# Mutating a minibinder against the regulatory protein RecX

## The starting design

The starting design was a helical minibinder of 87 residues, set against a largely helical surface of the regulatory protein RecX from Flavobacteriales.

Target sequence: MDNQNILIKIQRYCAYQERCTAEVVTKLKKLGALESDINKLINDLKNSSFLDEERYAISFAESKFHQKKWGLKKISSHLFQKGIAKEVIEKAISSISSEEISVALSLLYEKKWMSLSNETDPFKRKQKTLRYLLSKGYSYDEISIYFD

Starting binder sequence: MEIEEARKKFKKLAHQIMDEVHKKNPDIKKLSELLVEAAEVLLGVPERPLFKELKEKAKKIKNKTEAAALLFRSAKEMKQLEKEANQ

Modelled complex:
């Protein structure tokens, strides 16, 4: 197996979009990289900035927040499952302001509330709306006024 | 003002605000006034530049979506004050 050919292909893979280390390891194995070479290839990619877990985490957080309206808890959980270090996760989610979170939360609340127009019991309608917000990864602290 | 009193006042205001937001034709002036009162509850515990900013934003809301967003932001700050009081 030719490490130079594998390096070119993995560099293209990283250049196409931001990747986490776990994704790159999986791709290297598919490309036929020897297990003994993987750590060196990862270090080379990081040293040349083709692979950067902080850049990946920021991009992931911003994408999921803006496109899917995920709350910070859900974003953090998924980054953790991808093997991103806690410090990197916290830095990535800090780029999303409290103002942006509050606006997204209010839009999701209203949209879900309106979608439940067939629920005539306002208490049940409120509960269903708030459970949805929790499932999107918003914290209890952000929505707790409605559970008390 | 003491934190427990602030919490009770804030909770009552928050319910009033969301009851108004859910109306067919919410009264935006009423929402603005309630949100100003909510910011004043926060300011009554400690004075912070952020809480003064929330008060000024409350005066400028234009619709129920902005009112709800400001309420969620203010509620987060009230919860943070409660956490600090327990330290």
């Amino acid at each position: 197996m030719d490490n130079q050919n594998i390096l070119i292909k993995i560099q293209r893979y990283c250049a196409y979009q931001e990747r986490c280390t776990a994704e790159v390891v999986t791709k290297l194995k598919k490309l036929g990289a020897l297990e003994s070479d993987i750590n060196k290839l990862i270090n080379d990619l990081k040293n040349s900035s083709f692979l950067d877990e902080e850049r990946y985490a920021i991009s992931f957080a911003e994408s999921k927040f803006h496109q899917k309206k995920w709350g910070l808890k859900k974003i953090s959980s998924h980054l953790f499952q991808k093997g991103i270090a806690k410090e990197v996760i916290e830095k990535a989610i800090s780029s999303i302001s409290s103002e942006e979170i509050s606006v997204a939360l209010s839009l999701l609340y209203e949209k879900k509330w309106m979608s439940l127009s067939n629920e005539t019991d306002p208490f049940k309608r409120k509960q269903k709306t708030l459970r949805y917000l929790l499932s999107k990864g918003y914290s209890y602290d952000e929505i707790s006024i409605y559970f008390d | 003002m003491e934190i427990e009193e602030a919490r009770k006042k804030f909770k009552k205001l928050a319910h009033q605000i969301m009851d108004e937001v859910h109306k067919k034709n919410p009264d935006i002036k009423k929402l603005s006034e309630l949100l100003v009162e909510a910011a004043e509850v926060l300011l009554g515990v400690p004075e912070r530049p952020l809480f003064k900013e929330l008060k000024e934003k409350a005066k400028k809301i234009k619709n129920k979506t902005e009112a709800a967003a400001l309420l969620f932001r203010s509620a987060k700050e009230m919860k943070q004050l409660e956490k600090e009081a327990n330290q």

Every structure and outcome here reflects how a prediction model saw the interface, and none was measured in a laboratory.

The binder's helix 4 made most of the contacts. At its middle, Phe72 lay against the target's Leu105, Ser106, Tyr109 and Tyr146, while toward its ends Lys64 and Lys83 formed salt bridges with the target's Glu110 and Asp141. From helix 1, Met18 met the target's Tyr109 and Tyr146, and His22 met Tyr109 and Trp113. Helix 3 added a salt bridge from Lys57 to the target's Glu99.

## Round 1: alanine in place of Arg73

With alanine in place of the binder's Arg73, predicted affinity was lower. The arginine had reached from helix 4 to the target's Ser98, and without it the binder could not be placed with confidence. A methyl group was probably too short to cover that part of the site.

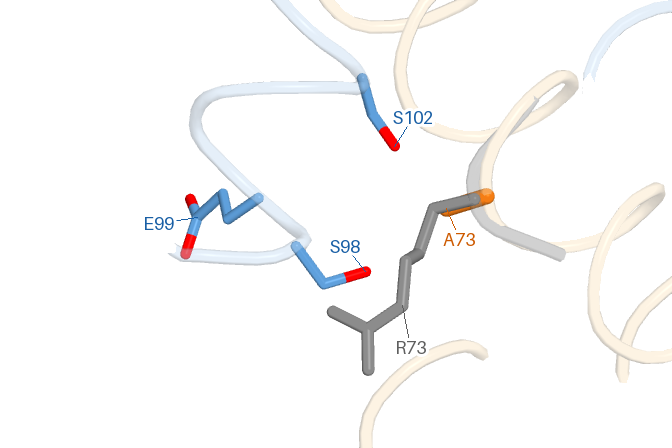
Alanine (orange) in place of Arg73 (gray), with the target's Ser98, Glu99 and Ser102 in blue. Each close-up shows one of several predicted models, with close polar atoms joined by dashes; the description keeps to bonds found in a majority of the models.

## Round 2: leucine in place of Phe72

Leucine in place of the binder's Phe72 weakened the modelled interaction. The ring had touched the target's Leu105, Ser106, Tyr109 and Tyr146, and the mutant had no reliable docking arrangement. Leucine is also hydrophobic, which suggests that the ring's size and flat face mattered beside the tyrosines.

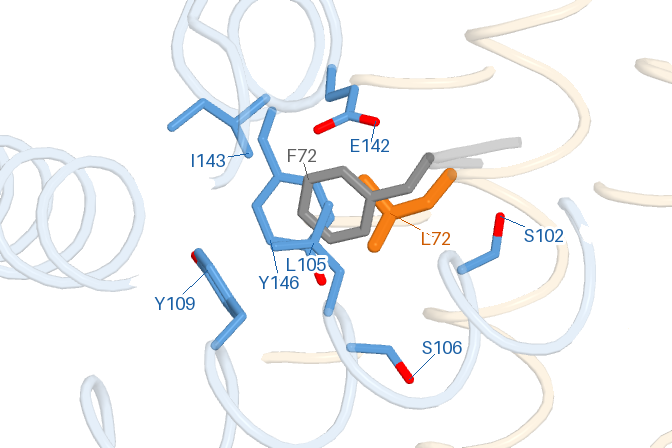
Leucine in place of Phe72, with target residues including Leu105, Ser106, Tyr109 and Tyr146.

## Round 3: glutamine in place of Lys83

Glutamine in place of the binder's Lys83 left predicted affinity about the same. The salt bridge from helix 4 to the target's Asp141 became a hydrogen bond, so a neutral polar partner apparently sufficed. The mutation was not kept.

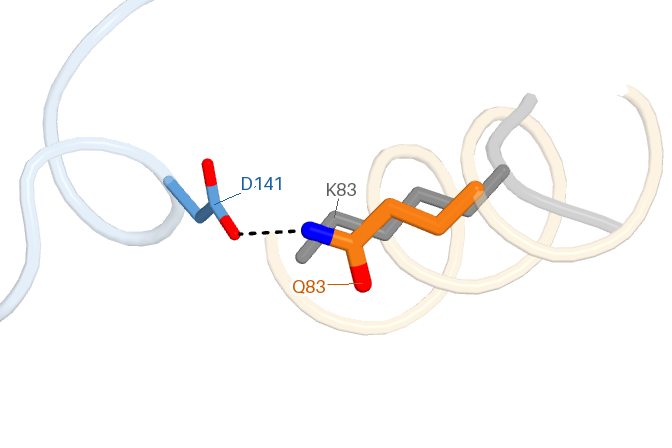
Glutamine in place of Lys83, beside the target's Asp141.

## Round 4: tryptophan in place of His22

The modelled interaction got weaker with tryptophan in place of His22 in the binder's helix 1. Histidine had rested against the target's Tyr109 and Trp113, whereas the mutant's placement was uncertain. The larger ring may not have fitted beside those aromatic side chains.

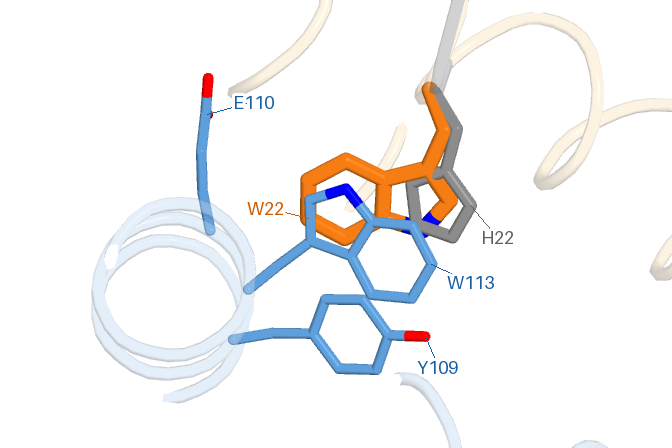
Tryptophan in place of His22, overlaid on the earlier design's pose, with the target's Tyr109, Glu110 and Trp113.

## Round 5: phenylalanine in place of Ala69

Phenylalanine in place of Ala69, in the binder's helix 4, lowered predicted affinity. Alanine had sat against the target's Val103, and no dependable complex emerged with the ring. Where a methyl group makes contact, the helices lie close together, so there was probably little spare room.

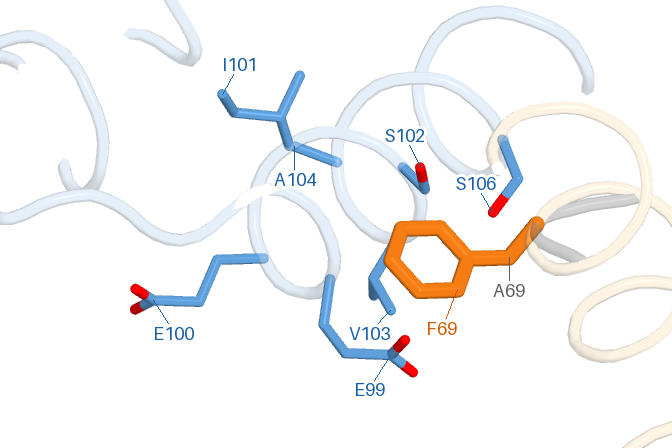
Phenylalanine in place of Ala69, overlaid on the earlier design's pose, with target residues including Ser102, Val103 and Ser106.

## Round 6: phenylalanine in place of Leu71

Predicted affinity fell with phenylalanine in place of the binder's Leu71. This helix 4 leucine had only grazed the target's Tyr146, yet the mutant's position on the target was unresolved. So light a contact does not explain the loss, and the ring may have disturbed the binder's own packing.

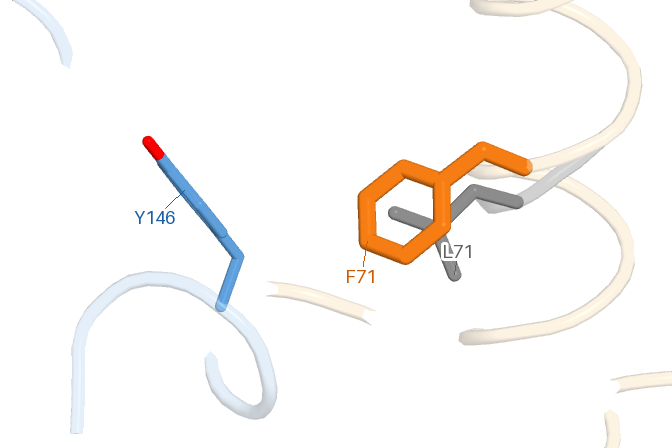
Phenylalanine in place of Leu71, near the target's Tyr146.

## Round 7: alanine in place of Pro46

Alanine in place of Pro46, in a binder loop, made the modelled interaction stronger. Neither residue held a steady contact with the target, but the binder's His22 gained a hydrogen bond to the target's Tyr109. Proline restricts the backbone, so removing it may have let the helices settle differently. This mutant became the best design so far.

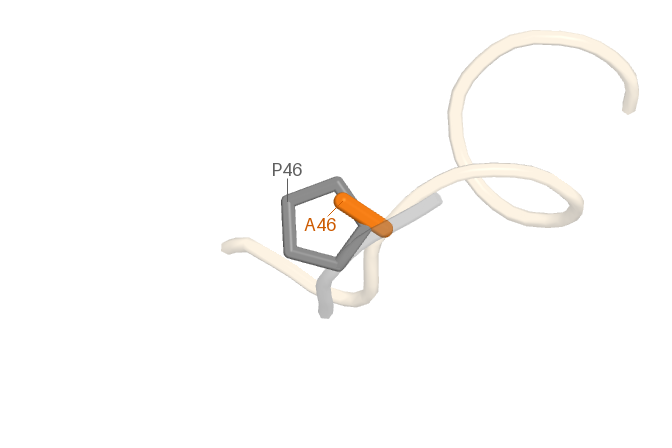
Alanine in place of Pro46, with no target residue close enough to be drawn.

## Round 8: aspartate in place of Ala69

Against the best design so far, aspartate in place of the binder's Ala69 gave lower predicted affinity. Alanine's contact with the target's Val103 gave way to an uncertain arrangement of the two chains. A larger, charged group was probably hard to accommodate, since burying a carboxylate against valine strips away its water without supplying a polar partner.

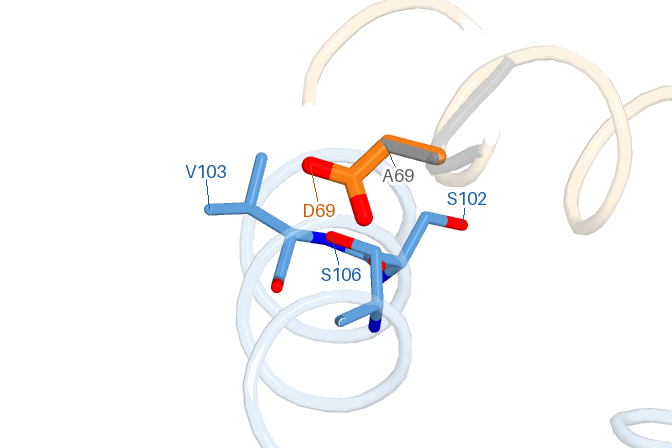
Aspartate in place of Ala69, overlaid on the earlier design's pose, with the target's Ser102, Val103 and Ser106.

## Round 9: threonine in place of Ala69

Threonine in place of the binder's Ala69 made the modelled interaction much weaker. Alanine had fitted against the target's Val103, but this mutant could not be docked convincingly. Threonine branches close to the backbone and suits helices less well, which may have added to the cost. All three replacements were larger than alanine, pointing to limited space as a shared cause.

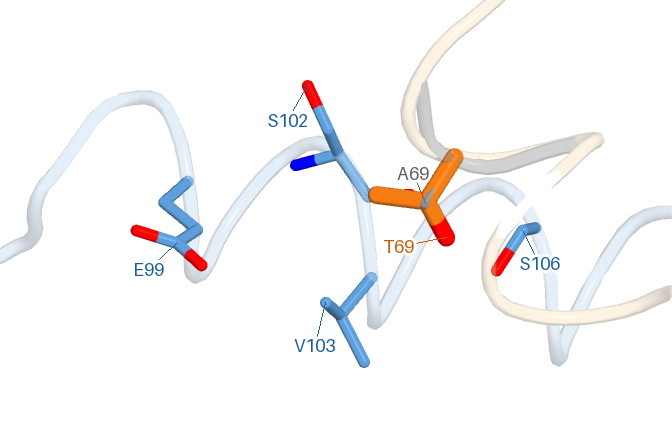
Threonine in place of Ala69, overlaid on the earlier design's pose, with the target's Glu99, Ser102, Val103 and Ser106.

## Round 10: leucine in place of Ala68

With leucine in place of Ala68 in the binder's helix 4, predicted affinity was much higher. Alanine had scarcely reached the target's Ser106, whereas leucine lay against both Ser106 and Glu110. The binder's Phe72 also gained contact with the target's Ile143, although Lys64 lost its salt bridge to the target's Glu110.

Leucine probably filled a gap, and the added packing seems to have outweighed the lost charge pair. Even polar residues such as serine and glutamate have carbon atoms that a hydrophobic side chain can cover. The mutation was carried forward alongside Ala46.

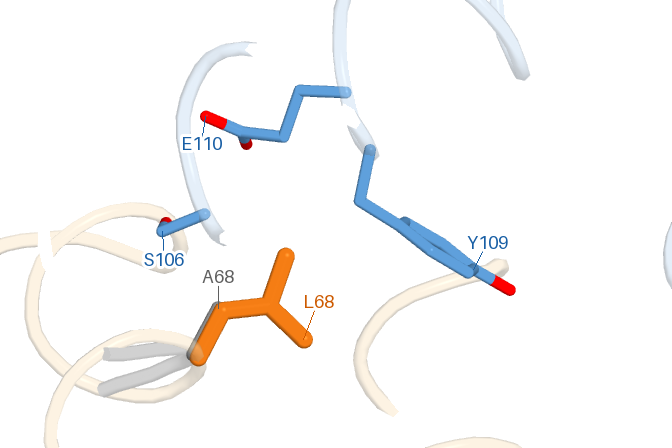
Leucine in place of Ala68, with the target's Ser106, Tyr109 and Glu110.

## Round 11: serine in place of Gly44

The modelled interaction was essentially unchanged by serine in place of Gly44 in the binder's helix 2. Neither residue consistently touched the target. The binder's Leu68 gained contact with the target's Tyr109 while its Lys11 lost the target's Asp148, changes that may have offset each other. Glycine stayed.

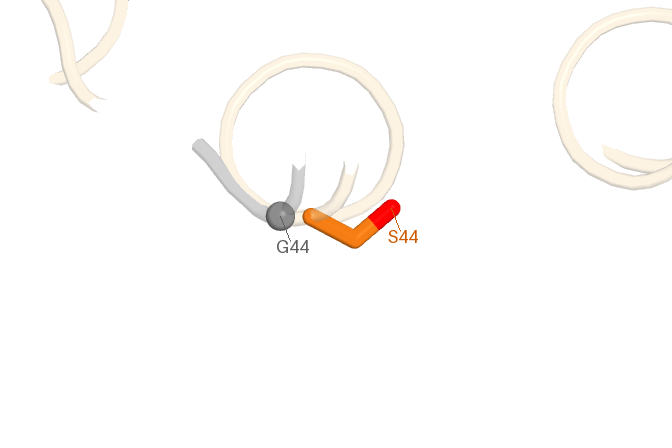
Serine in place of Gly44, with no target residue near enough to show.

## Round 12: leucine in place of Lys64

Leucine in place of the binder's Lys64 lowered predicted affinity sharply. Even without its salt bridge, this helix 4 lysine had leaned on the target's Glu110, but leucine found no lasting contact. The binder shifted, and its Phe10 and Phe72 lost the target's Ile145 and Ile143, respectively. A polar side chain facing the glutamate may have helped hold the binder in position.

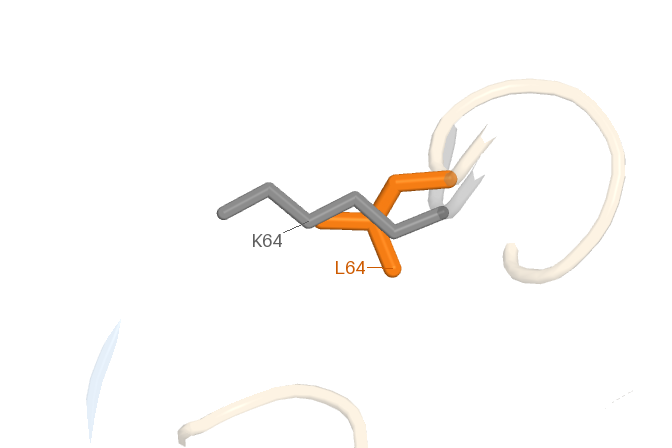
Leucine in place of Lys64, with the old binder overlaid on the new pose and no target residue close enough to be drawn.

## Round 13: glutamate in place of Lys64

The modelled interaction became far weaker with glutamate in place of the binder's Lys64. Where lysine had touched the target's Glu110, two negative charges now sat close together and probably repelled each other. The binder's Phe10 also lost contact with the target's Ile145.

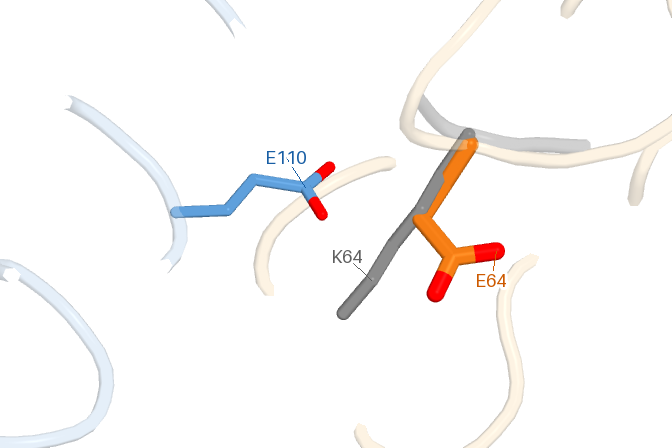
Glutamate in place of Lys64, beside the target's Glu110.

## Round 14: isoleucine in place of Leu31

Isoleucine in place of Leu31, in the binder's helix 2, raised predicted affinity. Neither side chain made a steady target contact, but the contacts of helix 1 rearranged. The binder's Phe10 and Lys11 left the target's Ile145 and Asp148 for Tyr146, its Ala14 gained the target's Phe147, and its Met18 lost the target's Tyr146.

The different branching may have altered packing within the binder, though the contacts do not show why the new arrangement was preferred. Ile31 joined Ala46 and Leu68 in the best design so far.

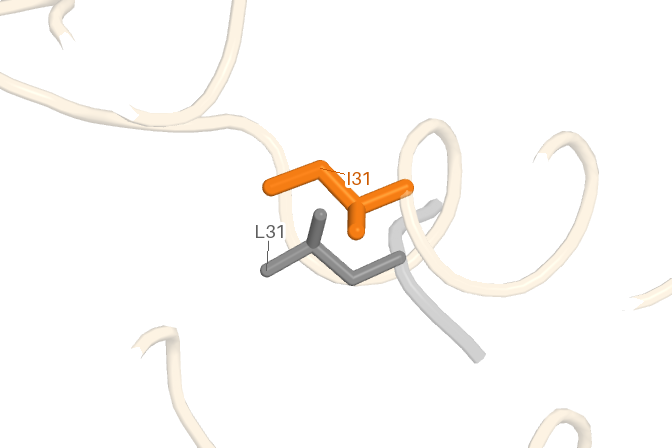
Isoleucine in place of Leu31, with no target residue near enough to appear.

## Round 15: glutamine in place of Lys57

Predicted affinity was lower with glutamine in place of the binder's Lys57. The salt bridge from helix 3 to the target's Glu99 disappeared, and glutamine formed no stable substitute. Helix 4 picked up contacts with the target's Glu99, Ser102 and Asp141 but lost the one between Arg73 and the target's Ser98. The binder's Lys11 and Ala14 also lost the target's Tyr146 and Phe147. Lysine's charge and reach probably mattered here.

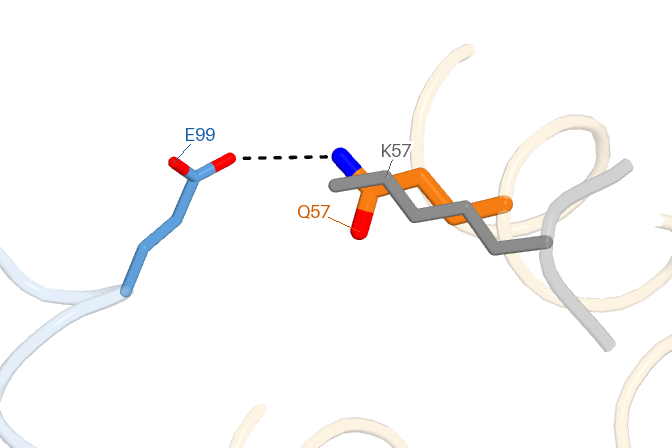
Glutamine in place of Lys57, near the target's Glu99.

## Round 16: histidine in place of Lys64

Histidine in place of the binder's Lys64 left the modelled interaction about as strong as before. Histidine kept the contact with the target's Glu110 and added a hydrogen bond to it. The binder's Lys79 gained contact with the target's Asp141, while its Thr65 lost a backbone hydrogen bond to the target's Ser106. Unlike leucine and glutamate, lysine and histidine have side chains that can donate hydrogen bonds, which may explain why both suited this position. Lysine was retained.

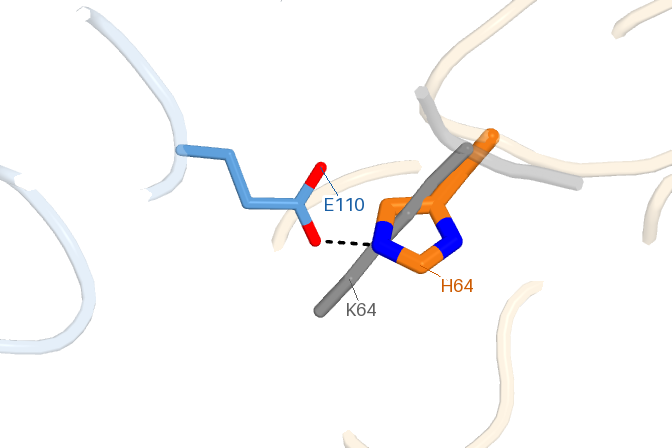
Histidine in place of Lys64, beside the target's Glu110.

## The final design

The best design overall carried isoleucine in place of Leu31, alanine in place of Pro46 and leucine in place of Ala68. Its predicted affinity was much higher than that of the starting design, and its interface was modelled with confidence.

Final binder sequence: MEIEEARKKFKKLAHQIMDEVHKKNPDIKKISELLVEAAEVLLGVAERPLFKELKEKAKKIKNKTEALALLFRSAKEMKQLEKEANQ

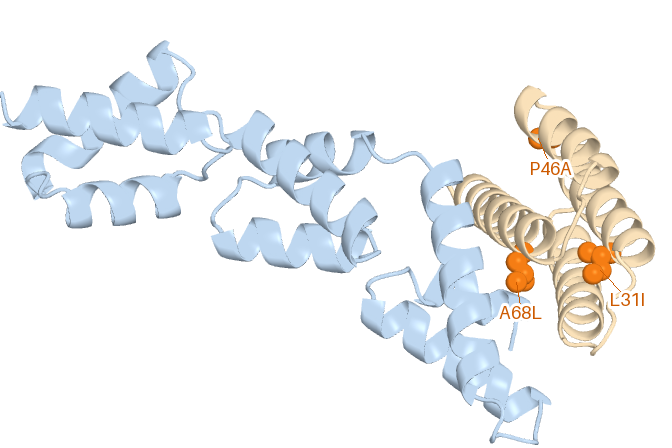
The whole final complex, with the target in pale blue, the binder in pale orange and the side chains of Ile31, Ala46 and Leu68 as orange spheres.

## What this target wants from a binder

The predictions favored a binder whose helices 1 and 4 covered the target's Tyr109, Tyr146 and Phe147 and the surface around Ser106. On the binder, they preferred aromatic phenylalanine to leucine at position 72, histidine to tryptophan at 22, and leucine to phenylalanine at 71. Neighboring positions had opposite needs: 68 gained greatly from the bulk of leucine, while 69, facing the target's Val103, did best as a small alanine.

Around this center, the predictions favored a positive lysine at binder position 57 for the target's Glu99, and a long arginine at 73 near the target's Ser98. Position 64 suited a hydrogen bond donor, lysine or histidine, opposite the target's Glu110, and position 83 tolerated neutral glutamine in the starting design. Away from the interface, the binder's Ile31 and Ala46 helped, probably by adjusting how the helices sat. The changes to avoid were enlarging positions 22, 69 or 71, shrinking 72 or 73, neutralizing 57, and putting a hydrophobic or acidic side chain at 64.